A lysine on a surface loop of ureidoglycolate lyase offers a positive charge in otherwise acidic surroundings, with aspartate and glutamate close by. That loop and the neighboring strands form the site for a 125-residue nanobody.

The target sequence: MRTLTLEPLTAEAFAPWGDVVDAPAPGERPQLEASLAAIDGATAPVLAFNNVAPHALPFEATQMERHNRSSQCFIPLDVSRYVLMVALDVGGKPDMTRLRAFVARGDQAVNYHLGAWHHPMRVLDRPGRFAVLMWTTGRKPDDEEWADLTETVLLVG

The starting nanobody: EVQLVESGGGLVQPGGSLRLSCAASGFTSSHYSDAWFRQAPGKEREGVSGISVSKGYIYYADSVKGRFTISSDNAKNTVYLQMNSLRPEDTAVYYCARDASSDWAYVKEEDFDYWGKGTLVTVSS

Here is the predicted structure of the unmutated complex.
């Protein structure tokens, strides 16, 4: 087991895995770059509204997932804080030497790029609500690849 | 052999509480959705609540929000439905179901391939 300490989420630090969009100030209209993507038969757009049960810190991570055919955008609707854990790819698996974990404010949206290894979203403090935009194939199993981590990671604040 | 077994049904007065359990065995996937459905006499089976532990997603039907709570104990391979403030219209056979190929917790009957045999809940004076 190894320990990973959460860092504040920033667009610069998250850039290898996706985009971060802060809530705009008056007079700002940020737009995502051309990072919303769907390929290889992921032709069905999905806008889902999810309720995510809270977790306490510390918690253990044992698996990561990725979507090879679609970007996945999470837009907080009513969220206190939430946790992201991401990894670079090595040989089709999460690179255990290149793990990062972040704590995000509830006013930060994220967009995972195609194939970005990530742990399922975990919210803190209270249940969180998100809108999620992605594309699916409409088949089962759909575009969701899982990998076991080679050791358990304990996420701490 | 995969199996889902419900328990905890029974007779309860209006305003009372029951806790249903669903013990899962024989499943190999760790990425699945569990749900409770119910079927009242003469009615179609309807979704009540759903959970995905891997994603942390939870769903409740409008008719049960605030009264019912779904939870999971992965160490025991068991899903629970805590039912509070029960009403006569909650009378039904309650079924546990699993979608072993999706962990999005969409509670649509056609997505679920594995079903328990059901447990009867009767809410009556």
């Amino acid at each position: 087991m190894r320990t990973l300490t959460l860092e504040p989420l920033t667009a610069e630090a998250f850039a290898p895995w996706g985009d971060v969009v802060d809530a705009p100030a008056p007079g700002e209209r940020p737009q995502l770059e051309a990072s919303l993507a769907a390929i290889d038969g992921a032709t069905a757009p999905v806008l889902a509204f999810n309720n995510v049960a809270p977790h306490a810190l510390p918690f253990e991570a044992t698996q990561m997932e990725r979507h090879n055919r679609s970007s996945q955008c999470f837009i907080p609707l009513d969220v206190s804080r939430y946790v992201l854990m991401v990894a670079l790819d090595v040989g089709g698996k999460p690179d255990m030497t290149r793990l990062r974990a972040f704590v995000a404010r509830g006013d930060q949206a994220v967009n995972y790029h195609l194939g970005a290894w990530h742990h399922p979203m975990r919210v803190l403090d209270r249940p969180g609500r998100f809108a999620v935009l992605m594309w699916t194939t409409g088949r089962k199993p759909d575009d969701e690849e899982w990998a076991d981590l080679t050791e358990t990671v304990l996420l701490v604040g | 052999e995969v199996q889902l077994v419900e328990s905890g049904g029974g007779l309860v007065q209006p305003g009372g509480s029951l806790r249903l359990s669903c013990a899962a065995s024989g499943f190999t996937s760790s990425h699945y959705s569990d749900a409770w459905f119910r079927q009242a006499p003469g009615k179609e089976r309807e979704g009540v609540s759903g959970i995905s532990v891997s994603k942390g997603y939870i769903y409740y039907a409008d008719s049960v929000k605030g009264r019912f709570t779904i939870s999971s104990d992965n160490a025991k391979n068991t899903v629970y439905l805590q039912m509070n403030s029960l009403r006569p219209e909650d009378t039904a056979v309650y079924y546990c179901a699993r979608d072993a190929s999706s962990d999005w917790a969409y509670v649509k009957e056609e997505d679920f391939d594995y079903w328990g045999k059901g447990t009867l809940v009767t809410v009556s004076s």

Every structure and binding effect here comes from a computer prediction, and none is measured. Numbering runs sequentially along each chain, with no antibody scheme. A script picks the edits and applies them to the running best.

## Step 1: Y57M, I58V and D111L

In the binder's CDR2, Y57 hydrogen bonds to target N50 and rests against N50 and V52, while I58 pairs backbones with N51. In CDR3, D111 makes a backbone hydrogen bond to the target's loop lysine, K140.

My read on this trio is a large predicted loss in affinity. No reliable pose emerges. Two separate parts of the interface change at once, so the cause stays open.

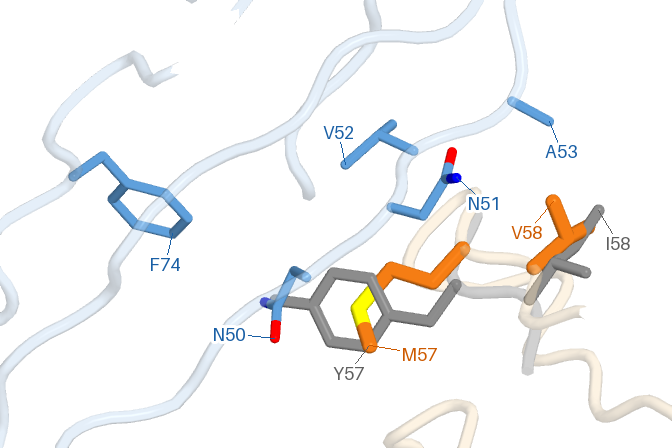
Y57M and I58V near target N50, N51, V52 and A53, with old side chains in gray, new ones in orange and target residues in blue. Only one of the repeated predictions is pictured each time, with dashes for its possible hydrogen bonds; the text follows the consensus of the predictions, so the two can differ.

## Step 2: K55R and I58W

Binder K55, in CDR2, forms salt bridges with target E65 and E144 and leans on P120 and W146. I58 supplies the backbone bond to N51.

The predicted binding call for this pair is a loss. R55 keeps the salt bridges but gives up the packing. W58 lies against N51, A53 and P127, yet the backbone bond disappears. The added surface may not make up for those losses.

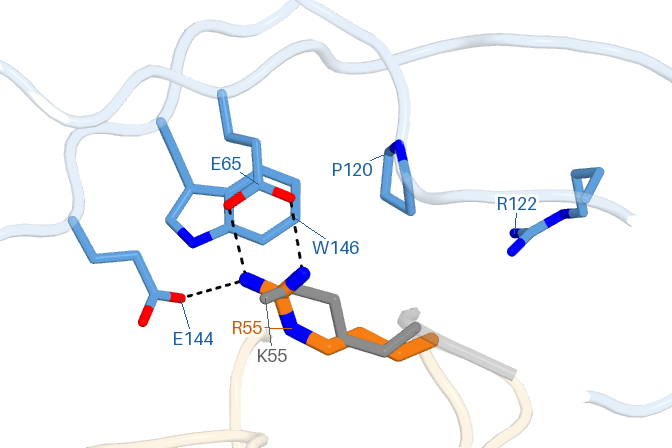
K55R beside target E65, P120, R122, E144 and W146.

## Step 3: H31W

H31, in the binder's CDR1, hydrogen bonds to target Q63 and sits against W146.

Given H31W, the binder is predicted to bind much worse. The complex can no longer be placed with confidence. Tryptophan is probably too bulky for a spot where histidine offers both a compact ring and a polar contact.

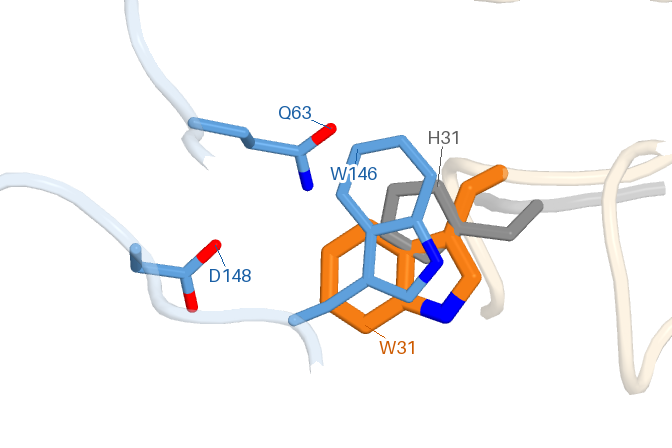
H31W near target Q63, W146 and D148.

## Step 4: D103V

Binder D103, in CDR3, lies close to target E144, putting negative charges side by side.

The computed binding outlook for D103V is very negative. No dependable pose remains, though the apparent repulsion is gone. The starting contacts don't explain this, but a greasy, branched side chain may suit these polar surroundings poorly.

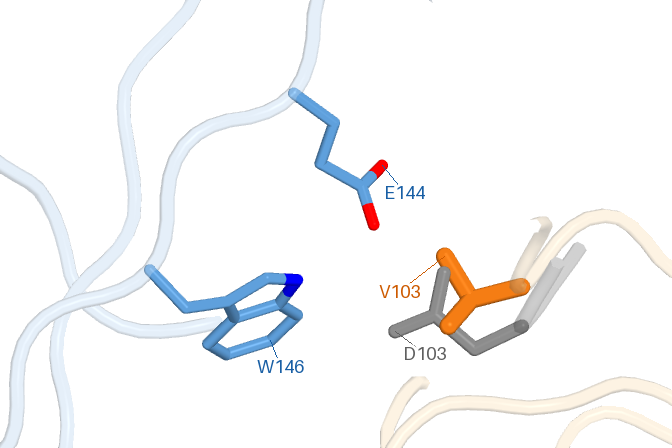
D103V near target E144 and W146.

## Step 5: G56L

G56, in the binder's CDR2, bonds backbone to backbone with target A53.

Taken alone, the G56L variant is expected to bind far less tightly than the running best. It has no convincing pose. Glycine allows a close approach and unusual backbone angles, and a side chain could spoil either.

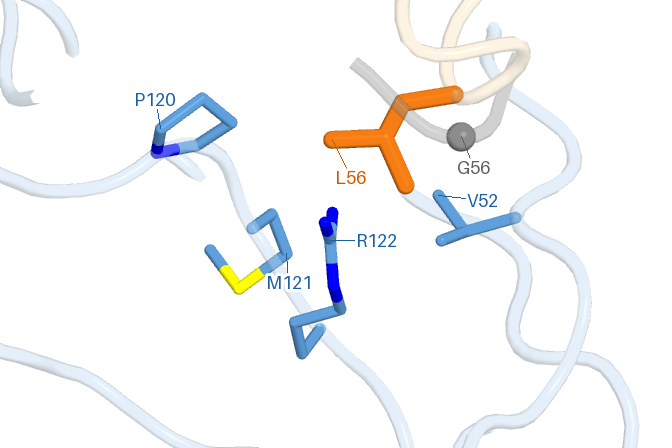
G56L amid target V52, P120, M121 and R122.

## Step 6: S30P and G56A

Binder S30, in CDR1, only grazes target Q63. G56 holds the backbone bond to A53.

Against the target, this variant is predicted to perform far worse than the running best. The pose is again uncertain. Perhaps even a methyl group is too much at 56, although proline could also distort CDR1.

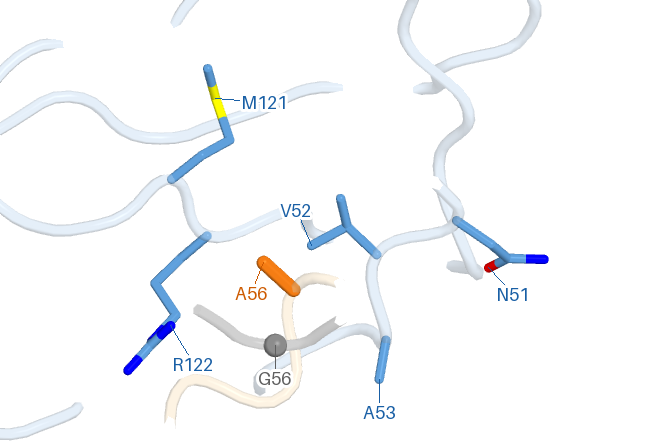
G56A, with the variant laid onto the earlier design's pose, near target N51, V52, A53, M121 and R122.

## Step 7: S102H and W104Y

In CDR3, binder S102 has no lasting contact with the target. W104 rests on target M134 and hydrogen bonds to E144.

I read these edits as a loss in predicted affinity. H102 settles against K140, while Y104 keeps the E144 bond but leaves M134. The cost could come from either edit or their combination.

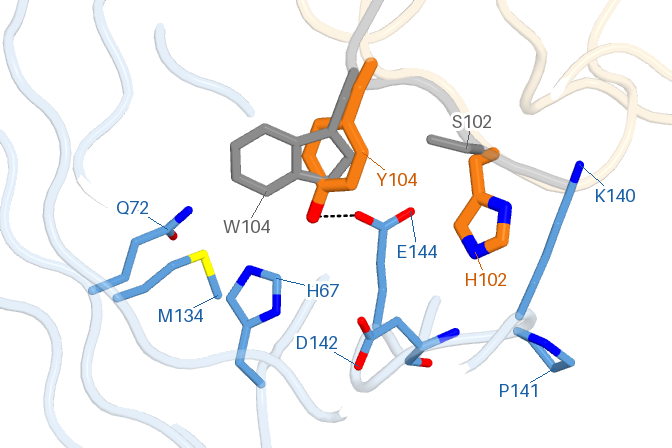
W104Y and S102H near target H67, M134, K140 and E144.

## Step 8: I58R and D99S

Binder I58 pairs with the backbone of target N51, and D99, in CDR3, forms a salt bridge with K140.

The computed call here is a large loss of binding. No trustworthy pose is found. Serine cannot replace the charge that meets K140, a plausible cause, but arginine at 58 may contribute too.

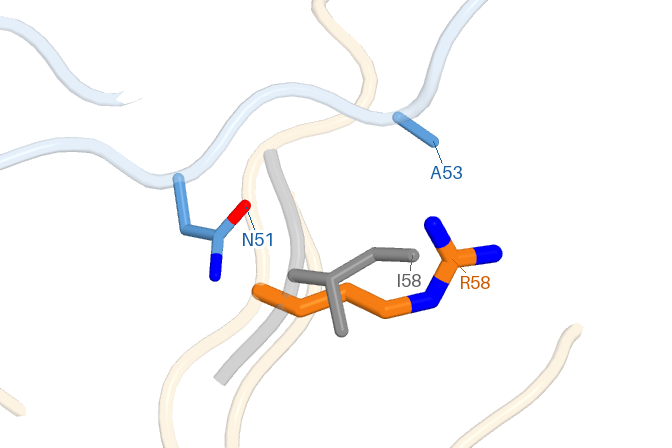
I58R beside target N51 and A53.

## Step 9: Y57I and W104Y

Binder Y57 touches target N50 and V52, with a hydrogen bond to N50. W104 contacts M134 and E144.

With these edits, the binder is predicted to bind better, and both carry forward into a new running best. I57 keeps only the packing on N50, Y104 bonds to E144, and binder D113 gains a salt bridge with K140. Isoleucine favors extended backbones and may steady CDR2 against the target strand. W104Y also appears in step 7's predicted loss, but neither edit is tested alone, so credit stays with the pair.

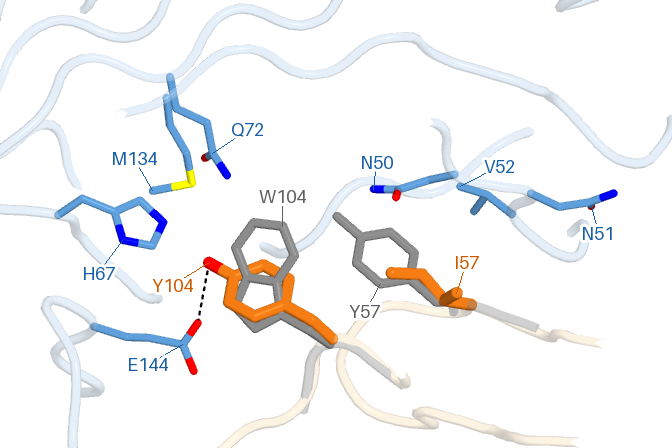
W104Y and Y57I near target N50, V52, M134 and E144.

## Step 10: A100H

Binder A100 sits in CDR3 without a consistent target contact.

For A100H, the modelled binding outlook is negative. H100 finds no steady partner either, but target E144 trades its bonds to binder K55 and Y104 for hydrogen bonds to S101 and S102. The larger residue seems to act indirectly, by reshaping the loop.

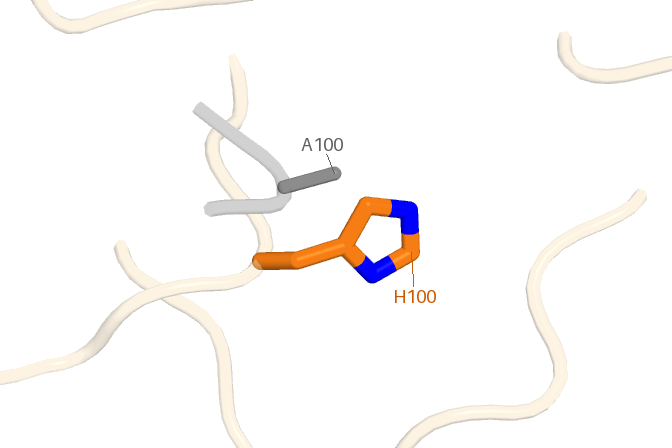
A100H, with no target residue close enough to draw.

## Step 11: S101D

In the running best, binder S101 just brushes target K140.

On its own, S101D is expected to bind about as tightly as the running best, and it is not kept. D101 rests against K140 without a salt bridge, and binder D113 loses its own. The acidic residues may simply compete for the same lysine.

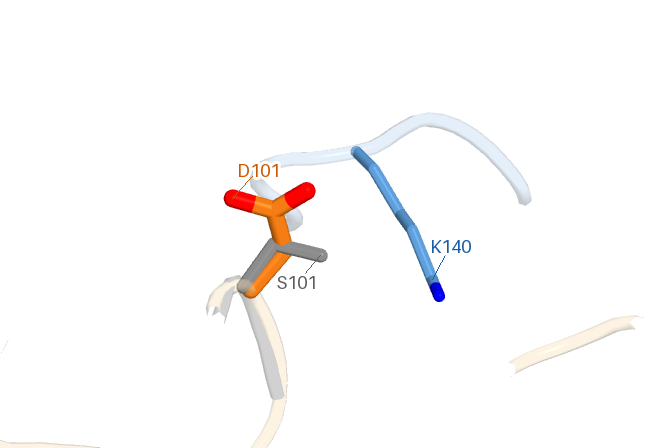
S101D beside target K140.

## Step 12: D103S

Binder D103 still sits near the like charge of target E144.

This variant is predicted to perform worse than the running best. S103 hydrogen bonds to E144, binder S101 and S102 bond to K140 and D142, and Y104 packs against E144. However, the K55 and Y104 bonds to E144 vanish, along with the D113 salt bridge. Aspartate may help organize this polar network despite its charge.

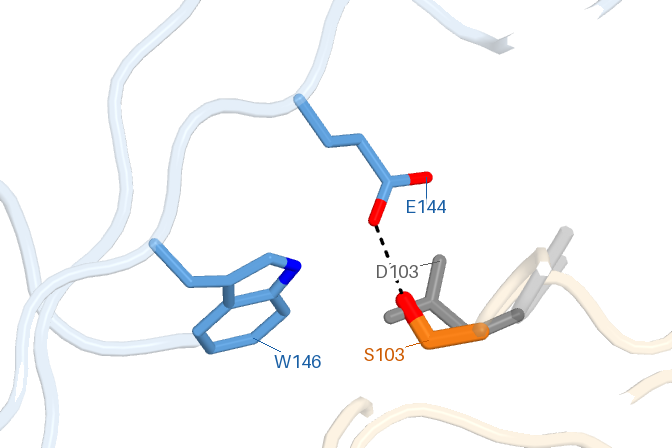
D103S near target E144 and W146.

## Step 13: I57L, D103E and Y104Q

Binder I57 rests on target N50, D103 lies near E144, and Y104 hydrogen bonds to E144.

My read is that the predicted affinity falls. L57 reaches both N50 and V52, and binder K55 packs on P120 and W146. But E103 only skims W146, Q104 has no stable contact, and the D113 salt bridge goes. A loosened CDR3 may outweigh the extra CDR2 packing.

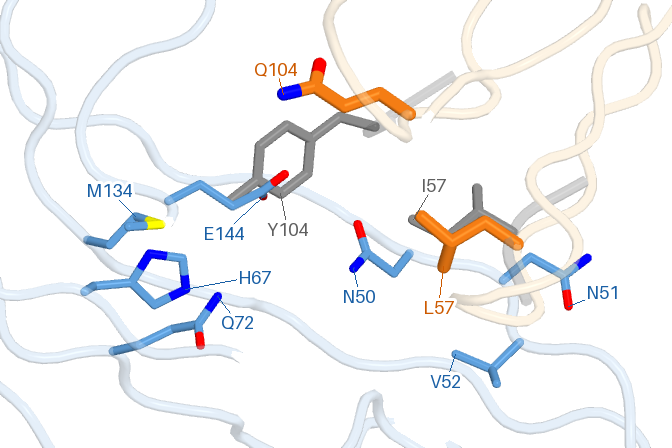
I57L and Y104Q near target N50, V52, M134 and E144.

## Step 14: Y104F and D111V

Binder Y104 hydrogen bonds to target E144, and D111 uses its backbone to bond to K140.

The modelled binding call is a loss. F104 packs among H67, M134, D142 and E144 but has no hydroxyl to bond with. V111 preserves the backbone bond. Losing the hydroxyl could matter, as could removing a negative charge near K140.

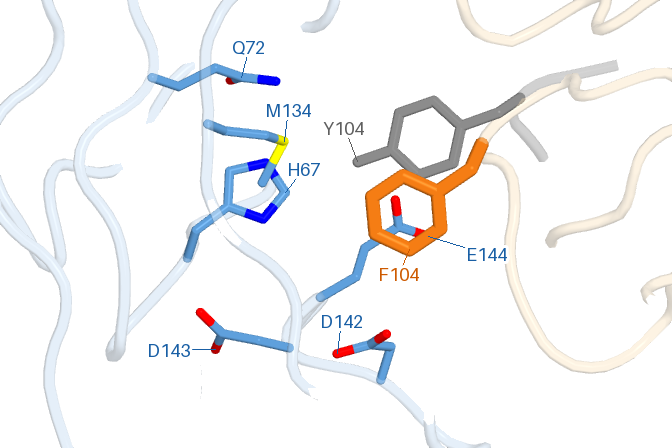
Y104F among target H67, M134, D142 and E144.

## Step 15: I58Y

Binder I58 contributes its backbone bond to target N51.

If the binder is given I58Y, it is predicted to bind better, and this becomes the running best. Y58 keeps the bond and lays its ring against N51, V52 and A53. Tyrosine seems to add surface while preserving the backbone pairing, which the tryptophan variant in step 2 loses.

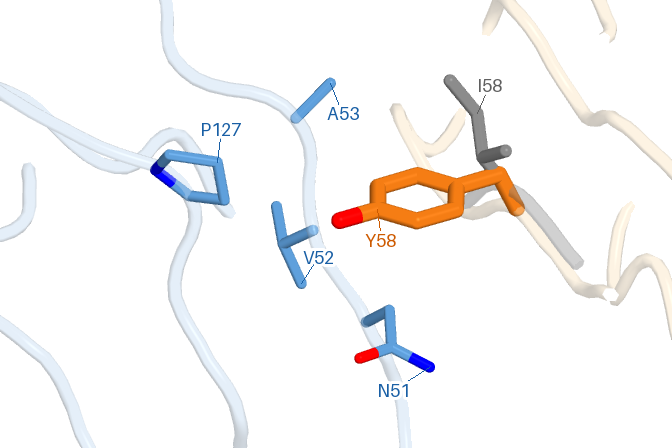
I58Y near target N51, V52, A53 and P127.

## Step 16: S52D, V53P and D113S

In CDR2, binder S52 has no regular target contact and V53 lightly touches target R122. By now, CDR3's D113 only grazes K140.

The computed binding outlook is positive, and all three edits are kept. Their own contacts hardly change. Elsewhere, binder S54 packs on W146, D99 packs on K140, and D103 gains a backbone bond to N50. Proline might stiffen CDR2 in a useful shape, but no edit is isolated.

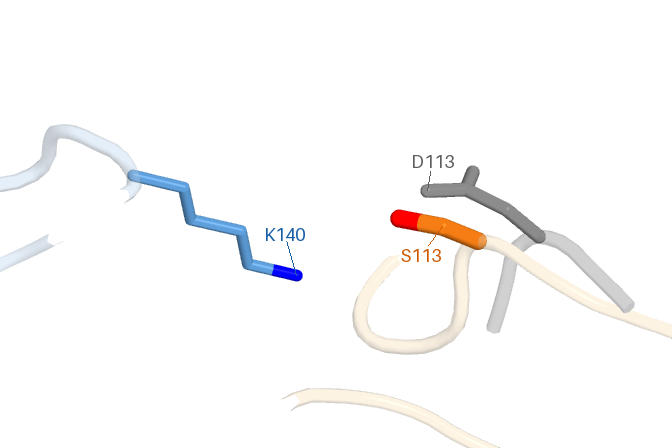
D113S near target K140.

## The resulting design

The overall best carries S52D, V53P, Y57I, I58Y, W104Y and D113S. It is predicted to bind far better than the start, with a confidently modelled interface.

Its sequence: EVQLVESGGGLVQPGGSLRLSCAASGFTSSHYSDAWFRQAPGKEREGVSGIDPSKGIYYYADSVKGRFTISSDNAKNTVYLQMNSLRPEDTAVYYCARDASSDYAYVKEEDFSYWGKGTLVTVSS

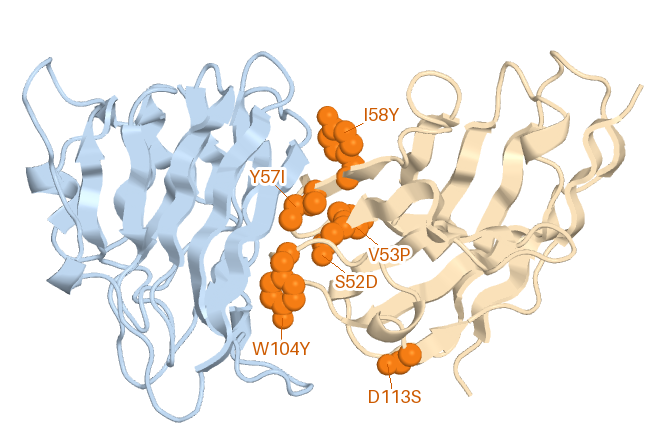
The whole final complex, with the target pale blue, the binder pale orange and side chains that differ from the start as orange spheres.

## What this target wants

The predictions favor a CDR2 that lies close along the target backbone. Binder G56 pairs with A53, and Y58 pairs with N51 while adding ring contacts. I57 rests on N50, S54 bonds to R122, and K55 supplies positive charge for E65 and E144. In CDR1, a compact, polar H31 suits Q63 and W146.

In CDR3, they favor an acidic D99 and the backbone of D111 to hold target K140. Position 104 appears to suit a ring that can hydrogen bond: the final Y104 rests on V46 and T136 and bonds to D142. Aspartate is preferred at 103, where it ends up bonding to N50, H67 and Q72 despite the nearby E65 and E144.

The predictions discourage a side chain at 56, extra bulk at 31 or 100, and replacing D103 just to relieve its apparent repulsion. New contacts look most useful when the backbone pairing and the K55 salt bridges survive them.